The target is a MerR family transcriptional regulator from Eubacteriales, or possibly a single domain of that protein. The site is a mostly helical surface that includes a short loop, and the binder is a 94-residue minibinder.

The target sequence is: MLYTVGEMAKVLGIPASTLRYYDKEGLLPFVERSSGGIRMFTDKDYEWLKVIECLKRSGLSIKDIKTFISERLALSKPKILVKHQIHDHRMAERL

The starting design is: PPTPAQRRVGRRLAGVRRALKRILADNDASGAQVRFVEEIVPAAEMLTRSGRFRKIPAFLQNLEAHLQERGISPASIAEFRRATRPLFREIRAQ

The predicted pose of the binder on its target:
């Protein structure tokens, strides 16, 4: 399922500006853009955003969240995931 | 190297991680729920490694609320609370 910023914001119950801010700060490593530059959110991005929201609501600063993401990506960083990842290729290999 | 406090908090957090693994299995948790927990626990471990314990209780209480929202049984929620109690007590002692 693909969502625009506005659709994802509505599903999550948060402002679209908050989603754009998260993306600008590098908190959404899986969000891709269409050929026209439009942000395209998937169900994977929804689940990831639930994690981000939990961290934010627990009082972690944006800096803390960025550090967390850096550590997580470094630990689960097959080449495919970082640059050329097609969907959850790393996860499929593990399952 | 970790301080004595970081080691004590880390041991208590490991107990919570083990309880979560059992809870997810006991409730036939979906892949999405498993992935959510697998991202949240490392965040608490990061806070522990940095000596920043104060945010961990709220963090795990928010995780508890998420589990309740997704239909984790009351018995499993009680198990989670029992596992977090020693951790919260240790953090308060710091």
């Amino acid at each position: 399922m693909l969502y625009t910023v506005g659709e994802m914001a509505k599903v999550l119950g948060i402002p679209a500006s908050t989603l754009r801010y998260y993306d600008k700060e590098g908190l959404l490593p899986f969000v891709e853009r269409s050929s026209g530059g439009i942000r395209m959110f998937t169900d994977k991005d929804y689940e990831w955003l639930k994690v981000i929201e939990c961290l934010k609501r627990s009082g972690l600063s944006i800096k803390d969240i960025k550090t967390f993401i850096s550590e997580r990506l470094a630990l689960s960083k097959p080449k495919i995931l970082v640059k050329h990842q097609i969907h959850d290729h790393r996860m499929a290999e593990r399952l | 190297p970790p301080t004595p406090a970081q080691r004590r908090v880390g041991r208590r957090l490991a107990g919570v991680r083990r309880a979560l693994k059992r809870i997810l299995a006991d409730n036939d948790a979906s892949g999405a729920q498993v992935r959510f927990v697998e991202e949240i626990v490392p965040a608490a471990e990061m806070l522990t490694r940095s000596g920043r314990f104060r945010k961990i209780p709220a963090f795990l209480q928010n995780l508890e609320a998420h589990l309740q929202e997704r239909g984790i049984s009351p018995a499993s929620i009680a198990e989670f609370r029992r596992a977090t109690r020693p951790l919260f007590r240790e953090i308060r002692a710091q």

On the target, one helical stretch runs from Glu47 to Ser58, Gly59 and Leu60 lie in the loop, and another helical stretch runs from Asp64 to Arg72. The binder faces them with its second and third helices. All structures and changes in binding described here are computed, not measured.

The first variant is Pro42→Ala, in the binder's second helix, where the proline rests against target Arg72. It is predicted to boost binding greatly and becomes the best design so far. Alanine keeps that contact and adds target Phe68, while binder Leu47 replaces Lys55 against target Leu60. Proline cannot donate a backbone hydrogen bond, so alanine probably allows a more regular helix.

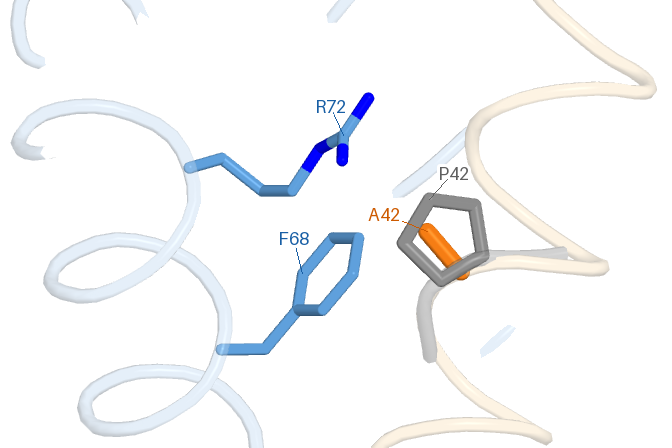
Pro42→Ala beside target Phe68 and Arg72, with the old side chain in gray, the new one in orange and target residues in blue. Dashes in these pictures mark polar contacts in a single prediction; the text goes by what most predictions agree on, which may be fewer bonds.

The next variant combines Ala32→Pro, Phe36→Asp and Lys55→Glu. In the second helix, Ala32 grazes target Glu47 and Phe36 covers target Lys50, Val51 and Cys54; in the third, Lys55 hydrogen-bonds to the backbone of target Gly59. The combination comes out far behind in the prediction. It cannot be placed reliably on the target, so there are no new contacts to interpret, though a carboxylate on the nonpolar patch is a plausible liability.

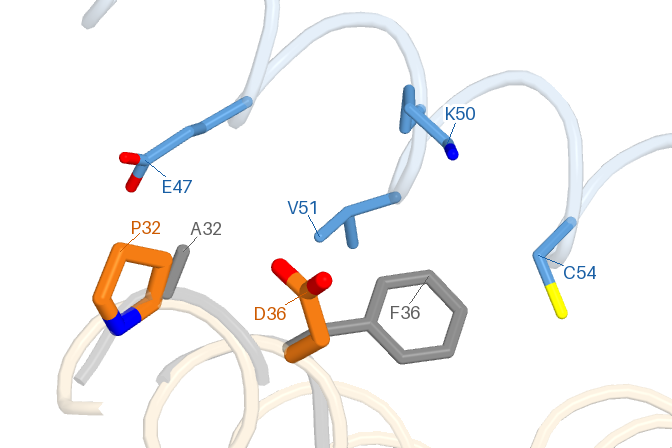
Phe36→Asp and Ala32→Pro, laid onto the earlier design's pose, with target Glu47, Lys50, Val51 and Cys54.

Lys55→Ser alters only the binder residue that bonds to target Gly59. This substitution is expected to reduce affinity. Serine merely brushes target Ser58 and is probably too short to reach the loop's backbone.

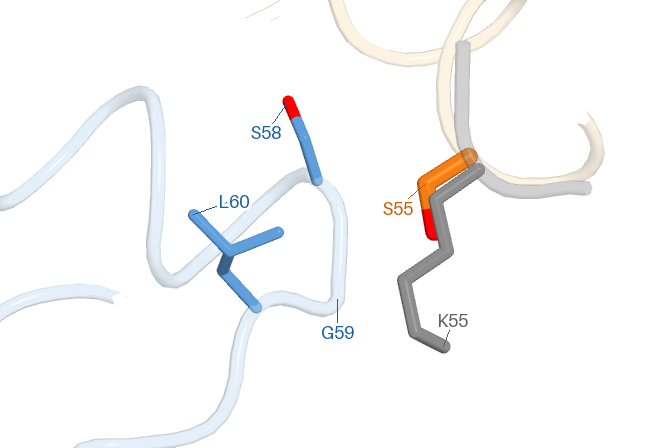
Lys55→Ser with target Ser58, Gly59 and Leu60.

Ala32→Ser adds a hydroxyl where the binder lightly touches target Glu47. Predicted binding is essentially unchanged. Serine makes the same marginal contact, as suits a position at the rim of the interface.

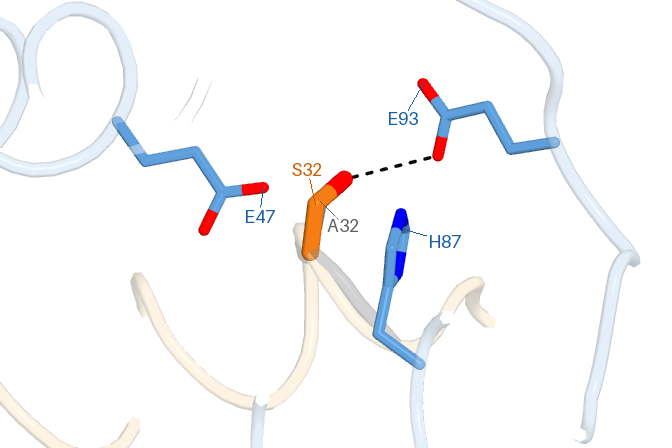
Ala32→Ser with target Glu47, His87 and Glu93, the old binder laid onto the new pose.

Glu39→Asn, Leu47→Phe and Arg70→Glu are made together. In the second helix, Glu39 lies against target Trp48, Val51 and Phe68 and forms a salt bridge with Arg72, while Leu47 meets target Leu60. Arg70, in the third helix, has no stable partner, although it lay near target Lys50 in the starting design. The variant is expected to enhance affinity, and all three substitutions join Ala42 in the best design so far.

Asn39 hydrogen-bonds to target Arg72 and still touches Val51 and Phe68. Phe47 spans target Leu60 and Asp64, and Glu70 forms a salt bridge with target Lys50. Less charge beside nonpolar residues, fuller packing and a complementary charge could each help, but their shares cannot be separated.

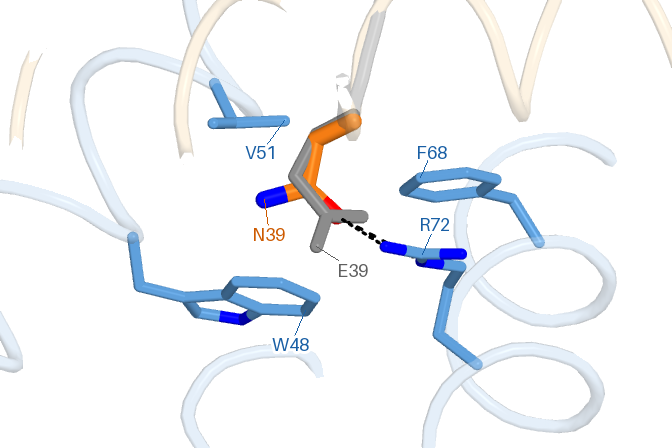
Glu39→Asn with target Trp48, Val51, Phe68 and Arg72.

Another variant carries Phe36→Gln, Ile40→Val and Asn62→Ser. Phe36 covers target Lys50, Val51 and Cys54, Ile40 sits a turn along against target Cys54 and Leu55, and third-helix Asn62 hydrogen-bonds to target Ser58. The set is predicted to diminish binding sharply. Gln36 retains only target Val51, Val40 retains only Cys54, and Ser62 bonds to the Cys54 backbone instead of Ser58. Thinner hydrophobic packing is the likely cost.

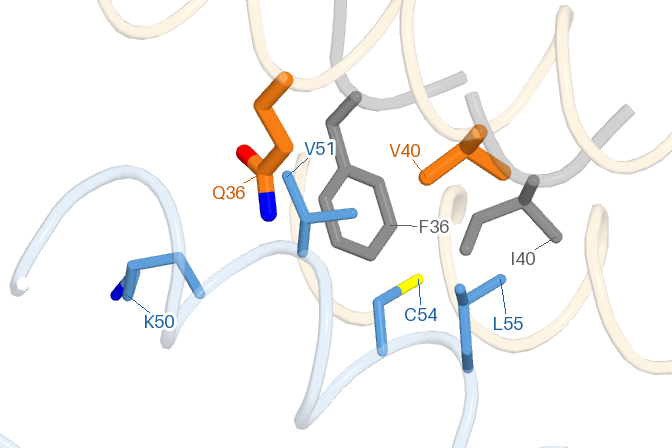
Phe36→Gln and Ile40→Val with target Lys50, Val51, Cys54 and Leu55.

Ser50→Gln lengthens a second-helix residue that has no consistent contact with the target. It comes out level in the prediction. Glutamine just reaches target Thr67, apparently too lightly to matter.

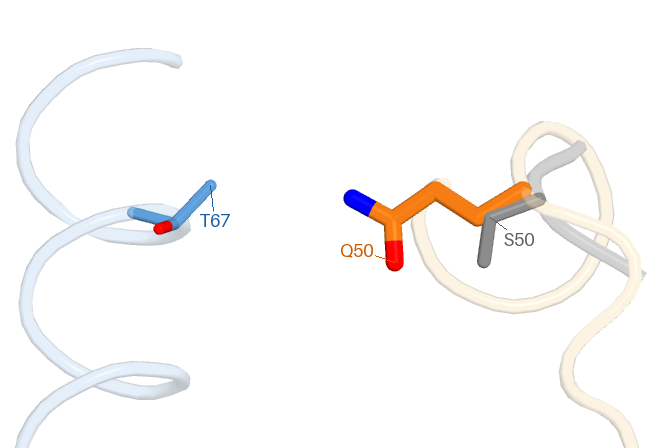
Ser50→Gln with target Thr67.

Asn39→Phe, Arg52→Lys and Ala58→Gln change the binder's hydrogen bond partner for target Arg72, a loop residue paired with target Asp64, and a third-helix residue resting on target Ser58. Together they are expected to reduce affinity. Lys52 and Gln58 preserve their predecessors' contacts. Phe39 adds target Trp48 but cannot hydrogen-bond to Arg72, and binder Ile40 loses target Leu55. These losses may account for the decline.

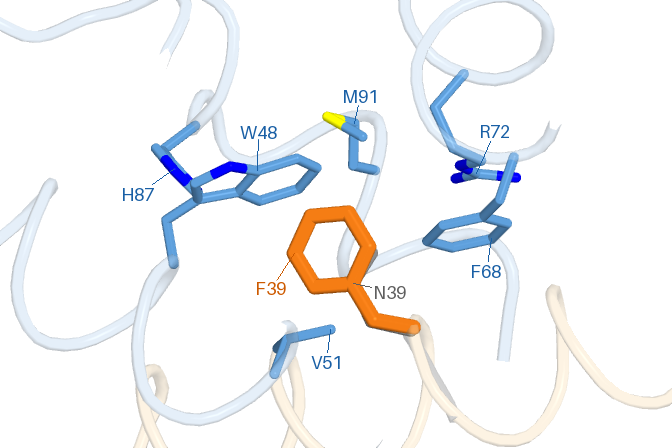
Asn39→Phe with target residues including Trp48, Val51, Phe68 and Arg72, the old binder laid onto the new pose.

In the variant with Asn39→Leu, Ile40→Lys and Arg49→Gly, the outgoing second-helix residues respectively bond to target Arg72, cover Cys54 and Leu55, and pair with Glu71. The prediction puts it far behind, and no dependable bound arrangement emerges. Possible causes include a charge among nonpolar residues, the removal of two polar interactions, and a glycine that loosens the helix.

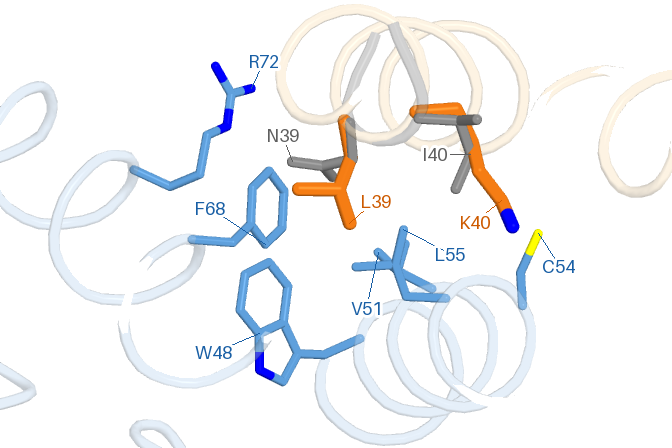
Asn39→Leu and Ile40→Lys, laid onto the earlier design's pose, with target Trp48, Val51, Cys54, Leu55, Phe68 and Arg72.

Asn39→Gln extends by one carbon the side chain that touches target Val51 and Phe68 and bonds to Arg72. Expected affinity stays about the same. Glutamine keeps all three contacts and adds target Trp48, which suggests that either amide fits.

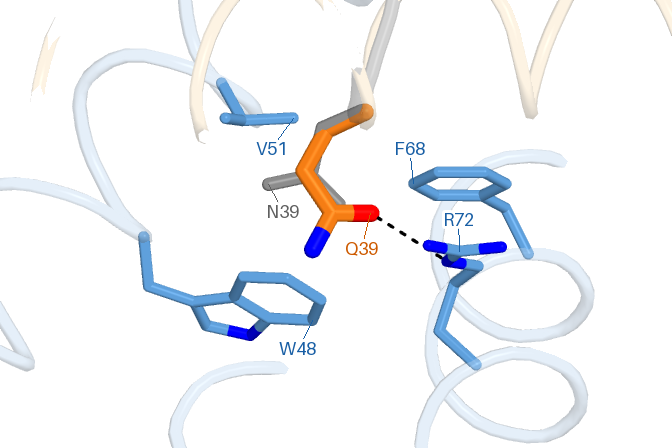
Asn39→Gln with target Trp48, Val51, Phe68 and Arg72, the old binder laid onto the new pose.

Asn62→Gln makes the same extension where the binder hydrogen-bonds to target Ser58. No appreciable change in binding is predicted. Glutamine gives up the bond and lies against target Cys54 and Arg57, perhaps an even exchange.

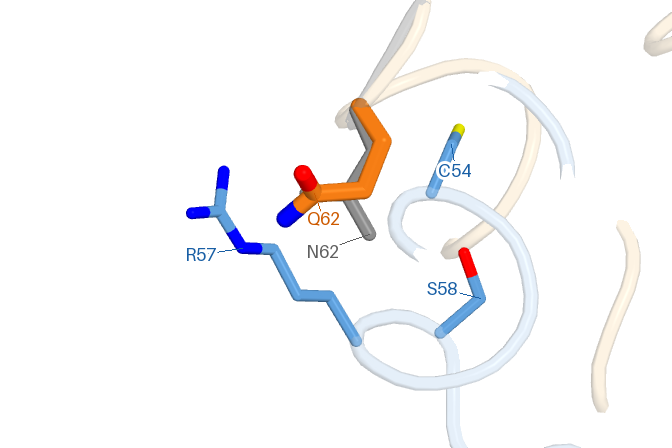
Asn62→Gln with target Cys54, Arg57 and Ser58.

Ala43→Leu, Phe47→Val and Glu70→Asp enlarge one side chain and shorten two. Ala43 faces target Phe68 from the second helix, Phe47 covers target Leu60 and Asp64, and Glu70 pairs with target Lys50. A large reduction in affinity is expected. Leu43 touches target Leu55, Leu60 and Phe68, but Val47 and Asp70 make no lasting contact, and binder Lys55 loses its bond to target Gly59. The shorter residues probably lack reach, and leucine may wedge the surfaces apart.

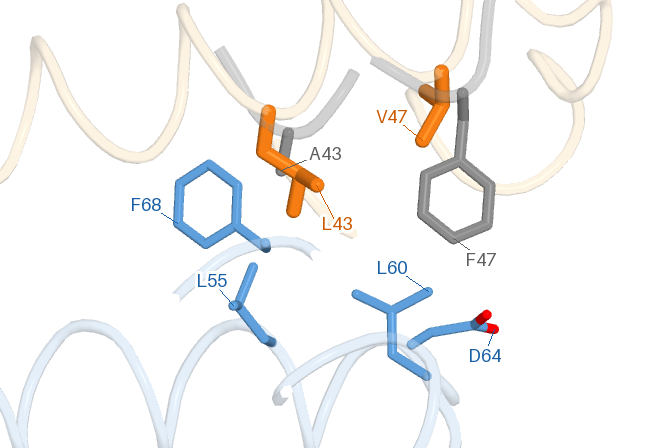
Ala43→Leu and Phe47→Val with target Leu55, Leu60, Asp64 and Phe68.

Ala32→Ser, Asn39→Gln and Ile77→Val affect the rim near target Glu47, the partner of target Arg72, and a fourth-helix residue without a regular target contact. The variant ties with the best design so far in the prediction. Ser32 now hydrogen-bonds to Glu47, Gln39 keeps the Arg72 bond, and Val77 remains unengaged. A new hydrogen bond at the rim may add little because water competes for it.

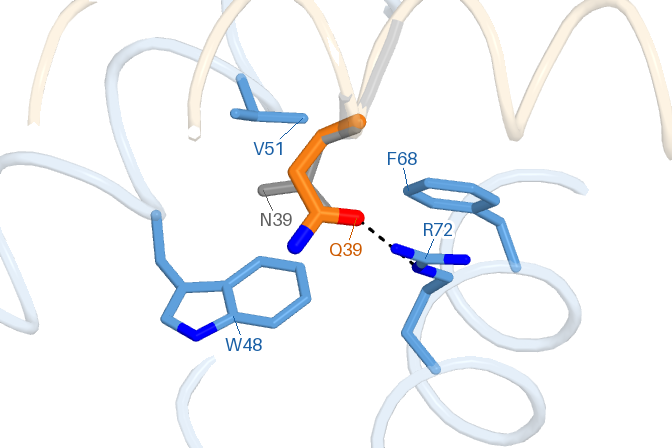
Asn39→Gln with target Trp48, Val51, Phe68 and Arg72.

Ala32→Lys, Ala42→Phe and Arg52→Tyr replace residues that respectively skim target Glu47, rest on Arg72 and form a salt bridge with Asp64. Predicted binding holds steady. Lys32 lies against target Glu47, and Phe42 spreads over target Phe68, Glu71 and Arg72. Tyr52 finds no stable partner, and binder Glu70 loses its bridge to target Lys50. The added packing may offset the two lost salt bridges.

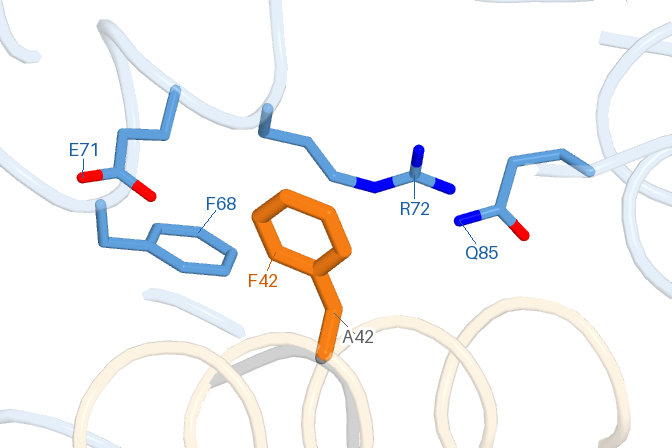
Ala42→Phe with target Phe68, Glu71, Arg72 and Gln85, the old binder laid onto the new pose.

With Phe36→Val, Glu38→Arg and Ala58→Glu, the changes fall on the ring covering target Lys50, Val51 and Cys54, a glutamate glancing off target Arg72, and the alanine on target Ser58. This combination is predicted to diminish binding. Arg38 and Glu58 make much the same contacts as before, whereas Val36 touches target Glu47 in place of Cys54. Binder Ile40 also loses target Leu55, and Glu70 its salt bridge. Removal of the ring is a likely contributor, though it is not isolated.

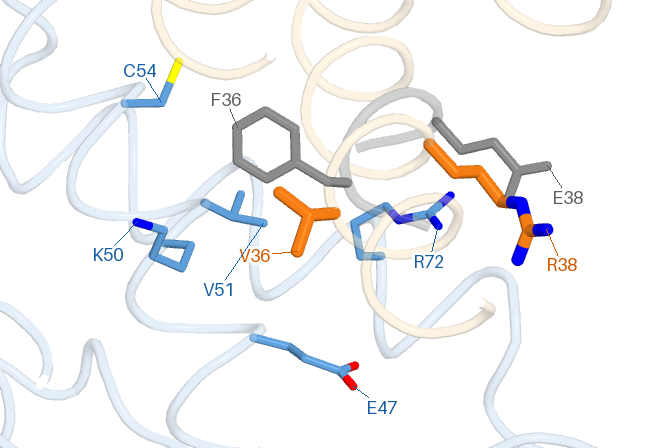
Phe36→Val and Glu38→Arg with target Glu47, Lys50, Val51, Cys54 and Arg72.

Ala32→Pro, Asn39→Gln and Asn62→Glu revisit the binder positions facing target Glu47, Arg72 and Ser58. The variant comes out neither ahead nor behind in the prediction. Pro32 rests on Glu47, Gln39 bonds to Arg72, and Glu62 trades the Ser58 hydrogen bond for a salt bridge with target Arg57. Since proline is tolerated here, the earlier setback involving Pro32 more likely arose from Asp36, Glu55 or both.

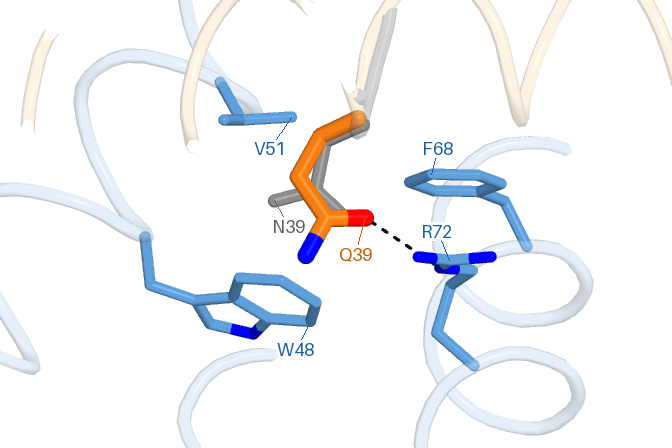
Asn39→Gln beside target Trp48, Val51, Phe68 and Arg72.

Asn39→His puts a polar ring in place of the amide that meets target Val51, Phe68 and Arg72. It is expected to leave affinity much as it is. Histidine exchanges target Phe68 for Trp48 and preserves the hydrogen bond to Arg72, which may matter more than the exact packing.

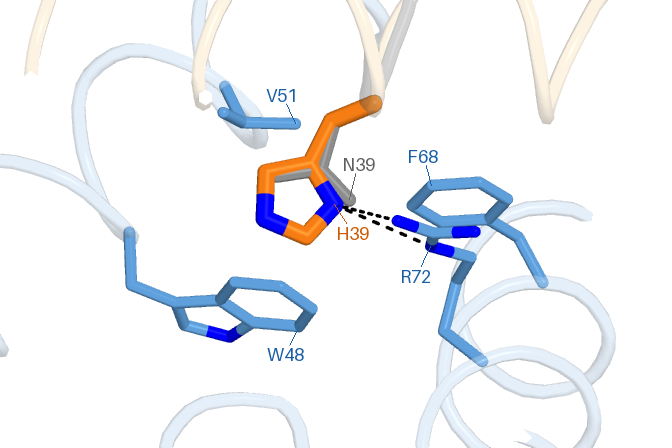
Asn39→His with target Trp48, Val51, Phe68 and Arg72.

The best design overall carries Glu39→Asn, Pro42→Ala, Leu47→Phe and Arg70→Glu, and it comes out far ahead of the starting design in the prediction.

Its sequence is: PPTPAQRRVGRRLAGVRRALKRILADNDASGAQVRFVENIVAAAEMFTRSGRFRKIPAFLQNLEAHLQEEGISPASIAEFRRATRPLFREIRAQ

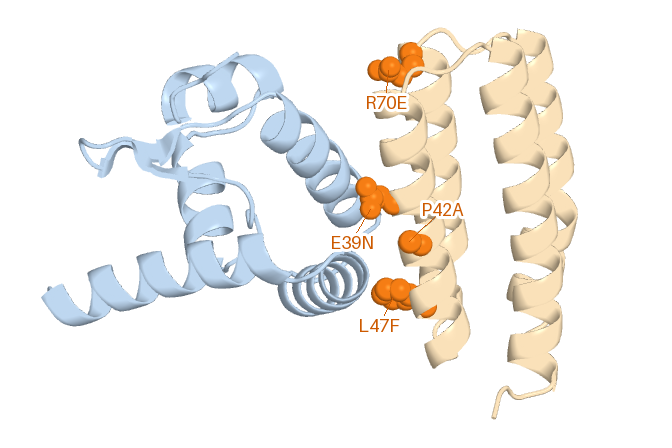
The whole final complex, with the target in pale blue, the binder in pale orange and the side chains that differ from the start as orange spheres.

For this target, the predictions favor a regular second helix with a nonpolar face. Binder Phe36 and Ile40 cover target Val51, Cys54 and Leu55, Ala43 and Met46 meet target Phe68, and Phe47 rests on target Leu60. Binder position 39 suits a neutral side chain that can hydrogen-bond to target Arg72, whether asparagine, glutamine or histidine. Single substitutions give the clearest support for alanine over proline at binder position 42, and for a lysine at 55 that reaches the backbone of target Gly59.

Around this core, the favored design pairs binder Arg35, Arg49, Arg52 and Glu70 with target Glu47, Glu71, Asp64 and Lys50, respectively, although the last two pairs appear replaceable when other contacts grow. Binder positions 32, 50 and 62 tolerate some variety. On evidence from combined substitutions only, the predictions disfavor smaller side chains at binder positions 36 and 47, charge at 36 or 40, a purely nonpolar residue at 39, and added bulk at 43.